Mutants of a minibinder against Alloalcanivorax gamma-glutamylcyclotransferase

The starting design was a 78-residue minibinder against gamma-glutamylcyclotransferase from Alloalcanivorax. All structures and binding effects described here were computed, and none was measured.

Target sequence: MRVFVYGTLLAGGRYVGGWTTAPRYRLVDTGPYPVLALGGRTAVRGEVYAISRLILARLDVLEGYPADYGRVLIPTGWGRAWVYRRRRAPAGRVLFGGDWRRRPFP

Starting design: QEEVLARRPAARVAMRRTAEGSTLLVRSNPERIAPGEDFSFKFFYDDQPAYLTISRRGVARALDKRGRPLARVVVERQ

This is the structural model for those sequences.
Amino acid sequence: MRVFVYGTLLAGGRYVGGWTTAPRYRLVDTGPYPVLALGGRTAVRGEVYAISRLILARLDVLEGYPADYGRVLIPTGWGRAWVYRRRRAPAGRVLFGGDWRRRPFP
Amino acid sequence: QEEVLARRPAARVAMRRTAEGSTLLVRSNPERIAPGEDFSFKFFYDDQPAYLTISRRGVARALDKRGRPLARVVVERQ
Repeated sequence: MRVFVYGTLLAGGRYVGGWTTAPRYRLVDTGPYPVLALGGRTAVRGEVYAISRLILARLDVLEGYPADYGRVLIPTGWGRAWVYRRRRAPAGRVLFGGDWRRRPFP
Repeated sequence: QEEVLARRPAARVAMRRTAEGSTLLVRSNPERIAPGEDFSFKFFYDDQPAYLTISRRGVARALDKRGRPLARVVVERQ
């Protein structure tokens, strides 16, 4: 199985490649970390990893799934991948470029 | 003793537990990090989410979810 990550890099998974989502999201810089939210017109840049069910279970704990983040399957060039996201955007600076790694700093 | 949290050509991040608490161990290879880019990692630090950011100059940020610095971070370069 696969996971798409848009700000954090993954231990235990195998890097597959870079991916940019469809332009239907919002990426928010909370200061310490990014949040992907529904609602918006931003394509979000990230990375796809191949993972085991064990790694997925560890990510569920880390992300506070389902209470904190939900997850959905999205299409990628290597098939579907899980992505952790919130339904509503938190407070923070909106990243209109959709790319946490290359975000402008204040 | 060490749990690897992230491994990339540019960085290795691990956790070591001691009597004083958890220590985040960061190795970086600046030659593999492009100018103007950084890498961010999310992990548990003493049962709470924490965030690490690494750039060409080393650890840029090591913060809890409230934006406060983590207590124990050791940085090495390769």

The binder's fourth strand lay along a target loop, with Ser40 pairing backbone to backbone with target Leu9 and hydrogen bonding to target Trp100. On the same strand, Phe39 and Phe41 rested on target Leu9, Lys42 formed a salt bridge with target Glu63, and Phe44 met a target helix. Binder Glu3, Glu37 and Asp38 paired with target Arg58, Arg102 and Arg103, respectively. Binder Arg8 reached target Leu9 and Tyr49, while binder Tyr51 and Leu63 covered target Pro32. Every mutation was made in the binder, on the best design so far, called the working design.

Under arginine 8 to serine, predicted affinity hardly moved, and the mutation was not kept. On the first strand, arginine had leaned on target Leu9 and hydrogen bonded to target Tyr49, whereas serine made no lasting contact. This suggested that the arginine had brought little net benefit.

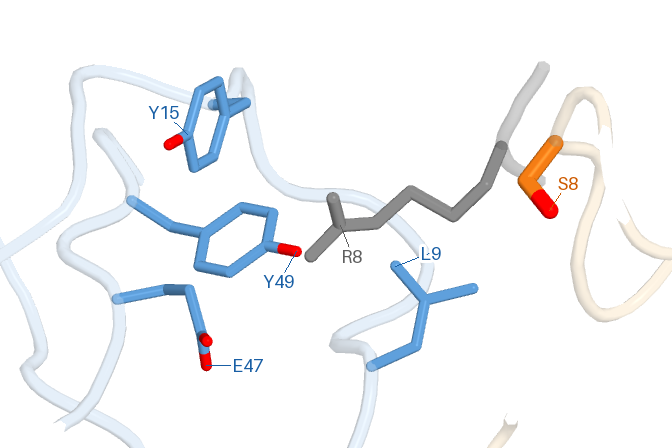
Arginine 8 to serine, with the old side chain in gray, the new one in orange, and target Leu9, Tyr15, Glu47 and Tyr49 in blue. Each close-up shows one of several predicted models, with close polar atoms joined by dashes; the text goes by what most predictions agree on, which may be fewer bonds.

The arginine 8 to methionine mutant had lower predicted affinity than the working design and was dropped. It could not be placed reliably on the target, so no new contacts explained the result. Loss of the charge and the bond to target Tyr49 seemed an insufficient reason, since serine had given up both harmlessly.

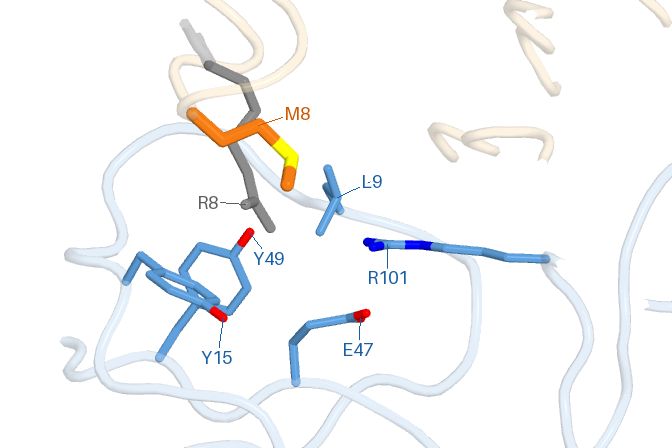
Arginine 8 to methionine, with target Leu9, Tyr15, Glu47, Tyr49 and Arg101.

Between arginine 8 to lysine and the working design, the advantage in predicted binding went to the mutant, which became the new working design. Lysine stayed against target Leu9 but hydrogen bonded to the backbone of target Leu10 instead of to Tyr49. Binder Pro35 also gained a backbone hydrogen bond to target Arg102. The compact amino group may have suited this target loop better than arginine's broad tip.

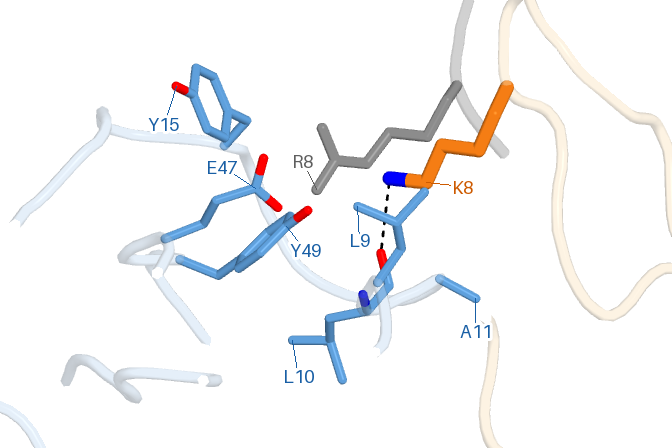
Arginine 8 to lysine, with target Leu9, Leu10, Ala11, Tyr15, Glu47 and Tyr49.

With phenylalanine 44 to leucine, computed affinity moved upward, and the mutation was carried forward. The ring had touched both Val61 and Leu62 on the target helix, while leucine touched only Leu62, and binder Glu37 and Ser40 lost contacts with target Arg101. These losses did not explain a gain, though a smaller side chain may have fitted more easily beside the helix.

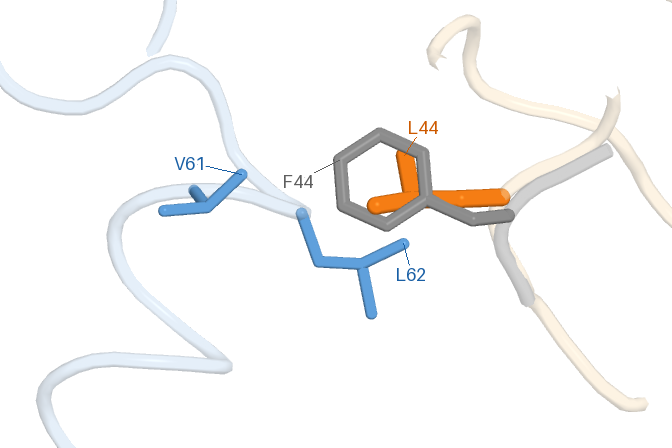
Phenylalanine 44 to leucine, with target Val61 and Leu62.

The mutant combining aspartate 38 to glutamate with tyrosine 51 to phenylalanine had higher predicted affinity than the working design, and both mutations were kept. In its loop, Glu38 preserved the backbone bond with target Arg101 and the salt bridge with Arg103, and its longer side chain also reached target Phe105. On the fifth strand, Phe51 lay against target Pro32 and Tyr33 as tyrosine had. Neither mutation was tested alone, so the credit could not be assigned.

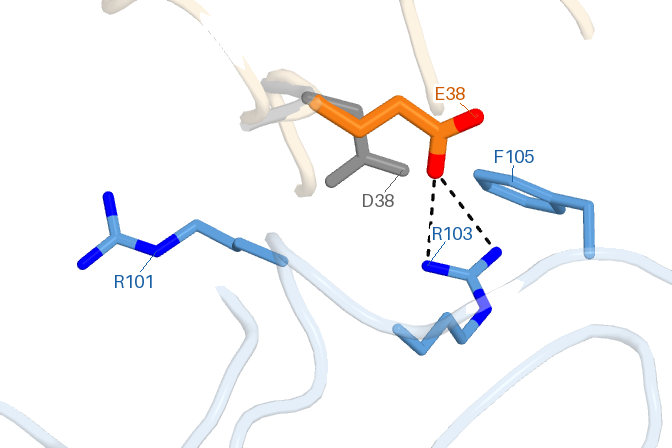
Aspartate 38 to glutamate, with target Arg101, Arg103 and Phe105.

When lysine 42 to threonine was set against the working design, the working design held a large advantage in predicted binding. Lysine had stretched across target Thr8, Leu62 and Glu63. Threonine still touched Leu62, and new hydrogen bonds formed with target Thr8 and Leu9, but the salt bridge to Glu63 was gone, as was the bond from binder Lys8 to target Leu10. The new bonds apparently could not make up for these.

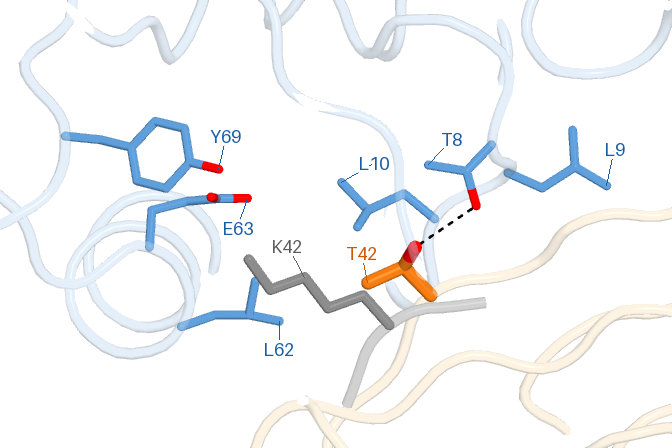
Lysine 42 to threonine, with target Thr8, Leu9, Leu10, Leu62, Glu63 and Tyr69.

Under leucine 63 to aspartate, modelled affinity fell steeply. Leucine, on the sixth strand, had sat against target Pro32, which aspartate only grazed, and binder Pro35 lost its bond to target Arg102. A short, charged side chain that prefers water was probably a poor partner for the nonpolar proline ring.

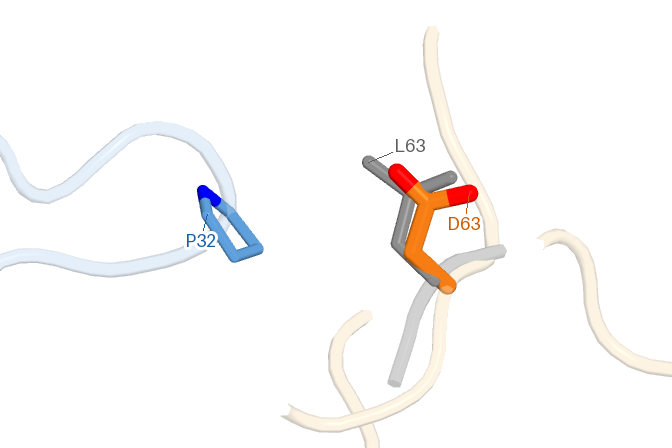
Leucine 63 to aspartate, with target Pro32.

The lysine 65 to arginine mutant was similar to the working design in predicted affinity and was not adopted. This loop lysine had only brushed target Pro32 and Tyr33. Arginine formed a salt bridge with target Asp68 but also came near the positive charge of target Arg86, so attraction and repulsion may have cancelled.

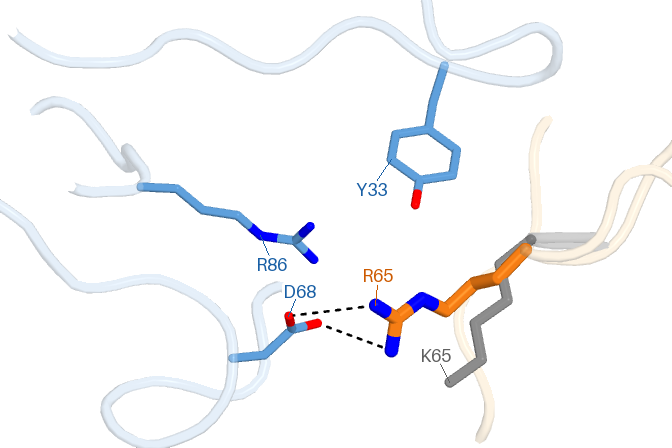
Lysine 65 to arginine, with target Tyr33, Asp68 and Arg86.

Against glutamate 3 to aspartate together with glutamate 38 to isoleucine, predicted binding strongly favored the working design. Binder Glu3, on the first strand, no longer had a stable target contact, and aspartate made none either. Ile38 kept the backbone bond with target Arg101 and the contact with Phe105 but could not pair with Arg103, and binder Pro35 lost its bond to target Arg102. The missing salt bridge was a plausible cause, although the mutations were not separated.

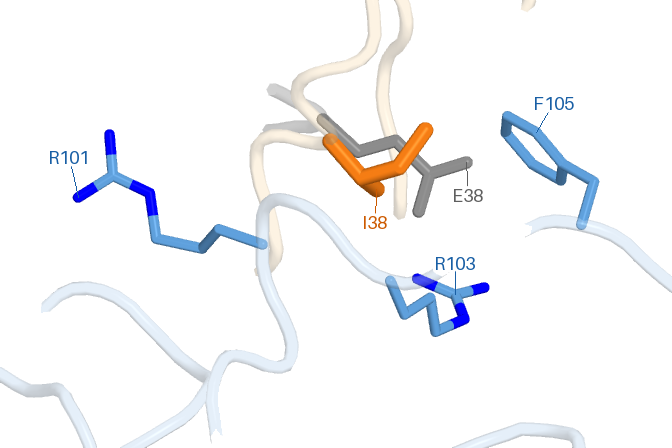
Glutamate 38 to isoleucine, with target Arg101, Arg103 and Phe105.

With lysine 8 to leucine, expected affinity dropped sharply. Leucine still rested on target Leu9, but its side chain could not hydrogen bond to the backbone of Leu10. Binder Pro35 and Glu37 also let go of target Arg102. Although contacts appeared elsewhere, nonpolar packing here seemed no substitute for lysine's amino group.

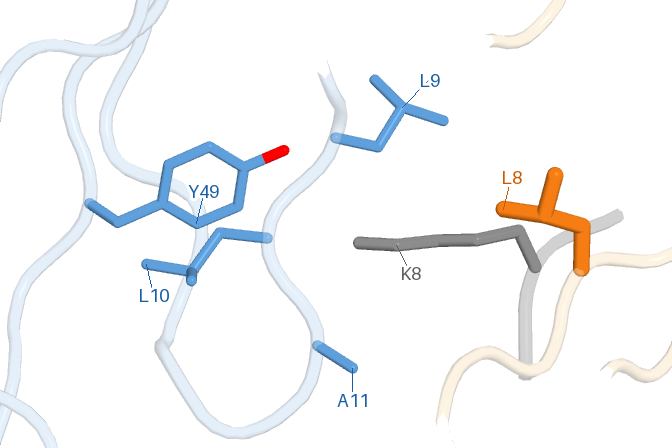
Lysine 8 to leucine, with target Leu9, Leu10, Ala11 and Tyr49.

The mutant carrying phenylalanine 39 to aspartate and lysine 42 to tyrosine had far lower predicted affinity than the working design. The fourth strand gave up both a ring that had covered target Leu9 and the charge that had paired with target Glu63. No dependable arrangement of the complex emerged, leaving the new contacts unknown.

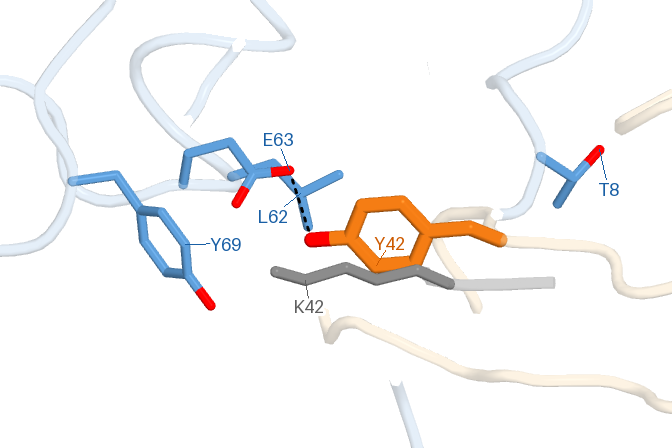
Lysine 42 to tyrosine in the double mutant, with target Thr8, Leu62, Glu63 and Tyr69.

For lysine 42 to tyrosine alone, the advantage in computed binding again lay heavily with the working design. Tyrosine covered target Thr8, Leu62 and Glu63 as lysine had, and hydrogen bonded to Glu63 and the Leu62 backbone. As with threonine, however, the salt bridge vanished, along with the bond from binder Lys8 to target Leu10. Both results pointed to a need for positive charge at position 42.

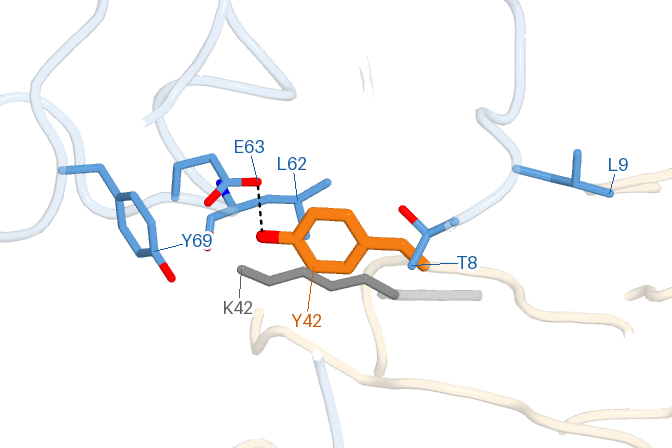
Lysine 42 to tyrosine, with target Thr8, Leu9, Leu62, Glu63 and Tyr69.

Under proline 35 to methionine, predicted affinity moved far downward. The proline backbone had hydrogen bonded to target Arg102, while methionine found no consistent partner. Binder Glu38 lost its backbone pairing with target Arg101, and binder Lys8 came off target Leu9. Proline's rigidity may have held the binder loop in a shape that matched the target.

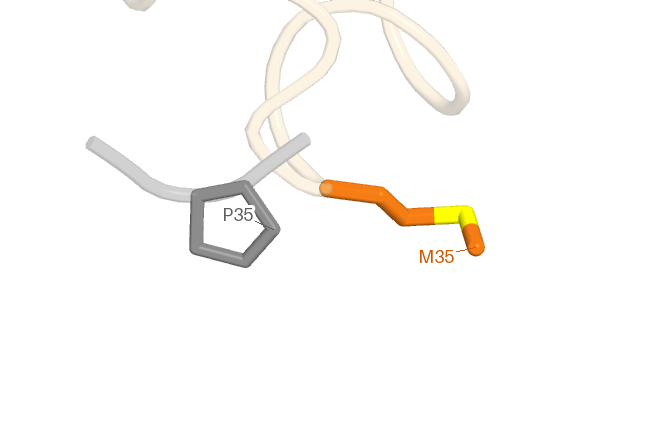
Proline 35 to methionine, with the old binder laid onto the new pose and no target residue near enough to draw.

The mutant with phenylalanine 51 to asparagine and lysine 65 to isoleucine had much lower modelled affinity than the working design, and its position on the target was uncertain. Phe51 had pressed against target Pro32 and Tyr33, which Lys65 had merely skimmed. Loss of the ring therefore seemed the likelier cause, but no mutant isolated it.

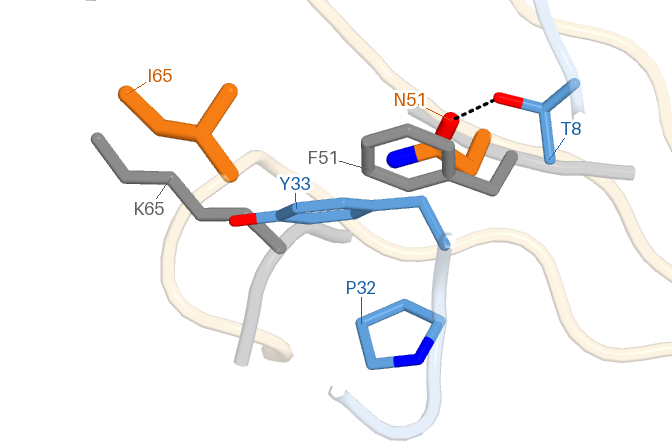
Phenylalanine 51 to asparagine and lysine 65 to isoleucine, with target Thr8, Pro32 and Tyr33.

Compared with glutamate 37 to tryptophan plus arginine 66 to tryptophan, the working design was far ahead in predicted binding. Glu37 had by then formed salt bridges with target Arg101 and Arg102, and tryptophan lay against both without offering a charge. In another binder loop, Arg66 had grazed target Pro32, and Trp66 made no persistent contact. The lost charge pairing probably mattered, though either mutation could have contributed.

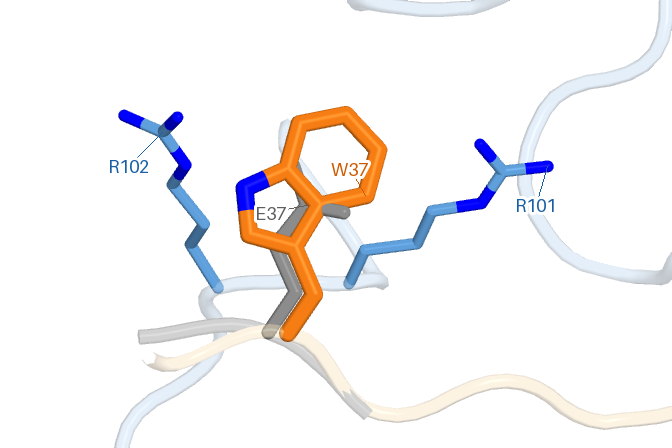
Glutamate 37 to tryptophan, with target Arg101 and Arg102.

With phenylalanine 39 to proline and phenylalanine 51 to histidine, computed affinity fell a long way, and no trustworthy placement was found. The old rings had rested on target Leu9 and on target Pro32 and Tyr33, respectively. Proline tends to disrupt strands and histidine is more polar than phenylalanine, so either might have been responsible.

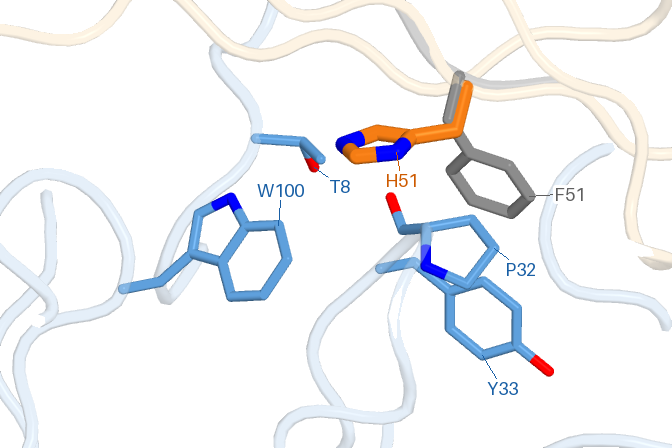
Phenylalanine 51 to histidine, with the mutant laid onto the earlier design's pose beside target Thr8, Pro32, Tyr33 and Trp100.

The aspartate 64 to leucine mutant had far lower predicted affinity than the working design. This loop aspartate had scarcely reached target Pro32 and leucine held no steady contact, so direct interactions explained little. Elsewhere, binder Phe51 came off target Pro32, binder Pro35 lost its bond to target Arg102, and binder Lys65 approached target Asp68 and Arg86. The aspartate may have helped to shape its own loop.

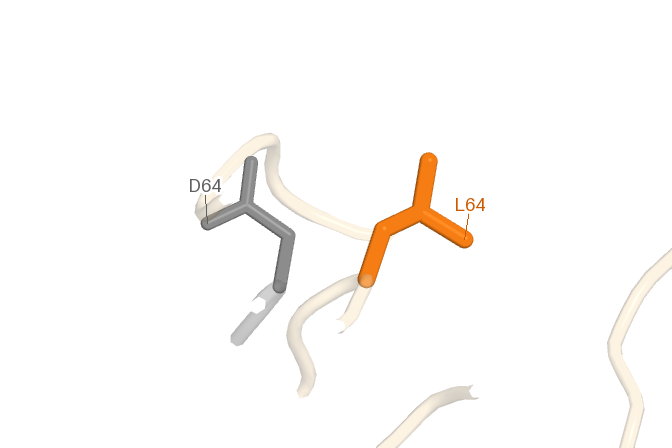
Aspartate 64 to leucine, with no target residue near enough to draw.

Leucine 44 to serine against the working design was roughly a tie in predicted binding, and leucine stayed. Leucine had rested on target Leu62, with which serine made only glancing contact. Packing here appeared to count for little, which fitted the idea that the earlier gain had come from removing phenylalanine's bulk.

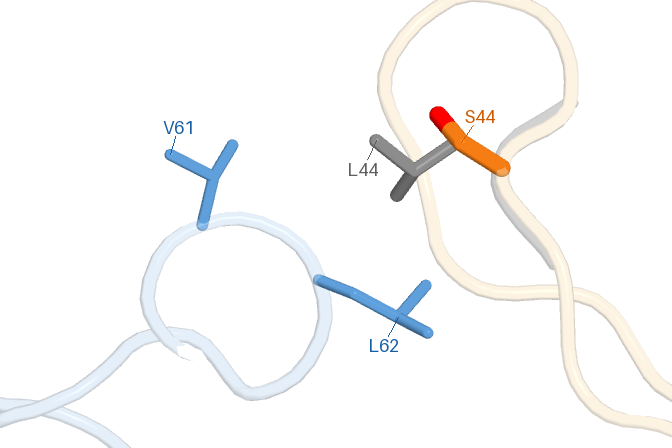
Leucine 44 to serine, with target Val61 and Leu62.

The best design overall carried arginine 8 to lysine, aspartate 38 to glutamate, phenylalanine 44 to leucine and tyrosine 51 to phenylalanine. It was predicted to bind far better than the starting design, with a confidently modelled interface.

Final design: QEEVLARKPAARVAMRRTAEGSTLLVRSNPERIAPGEEFSFKFLYDDQPAFLTISRRGVARALDKRGRPLARVVVERQ

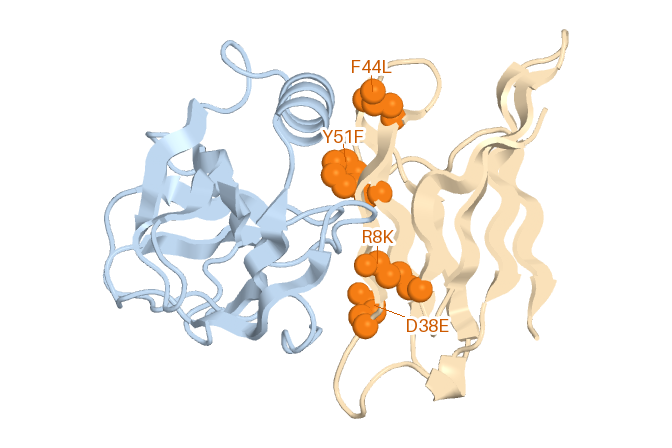
The whole final complex, with the target in pale blue, the binder in pale orange and the side chains that differ from the start as orange spheres.

The predictions favored a binder whose fourth strand paired with target Leu9 through Ser40, flanked by Phe39 on target Leu9 and Phe41 on target Ala11, although positions 40 and 41 were never varied. Around that strand they favored complementary charges: lysine at binder position 42 for target Glu63, and glutamates at 37 and 38 for target Arg101 to Arg103. Lysine was the best residue tried at binder position 8, where it reached the backbone of target Leu10. The target patch at Pro32 and Tyr33 appeared to want nonpolar partners, supplied by binder Phe51 and Leu63.

Binder Pro35 and Asp64 were best left alone, perhaps for the sake of loop shape. Position 44 accepted leucine or serine, with phenylalanine less favored, and position 65 accepted lysine or arginine. The predictions argued against methionine or leucine at position 8, aspartate at 63, and trading the salt bridges at 37, 38 or 42 for neutral contacts. The evidence for keeping the acids at 37 and 38 and the rings at 39 and 51 came only from paired mutations and was less certain.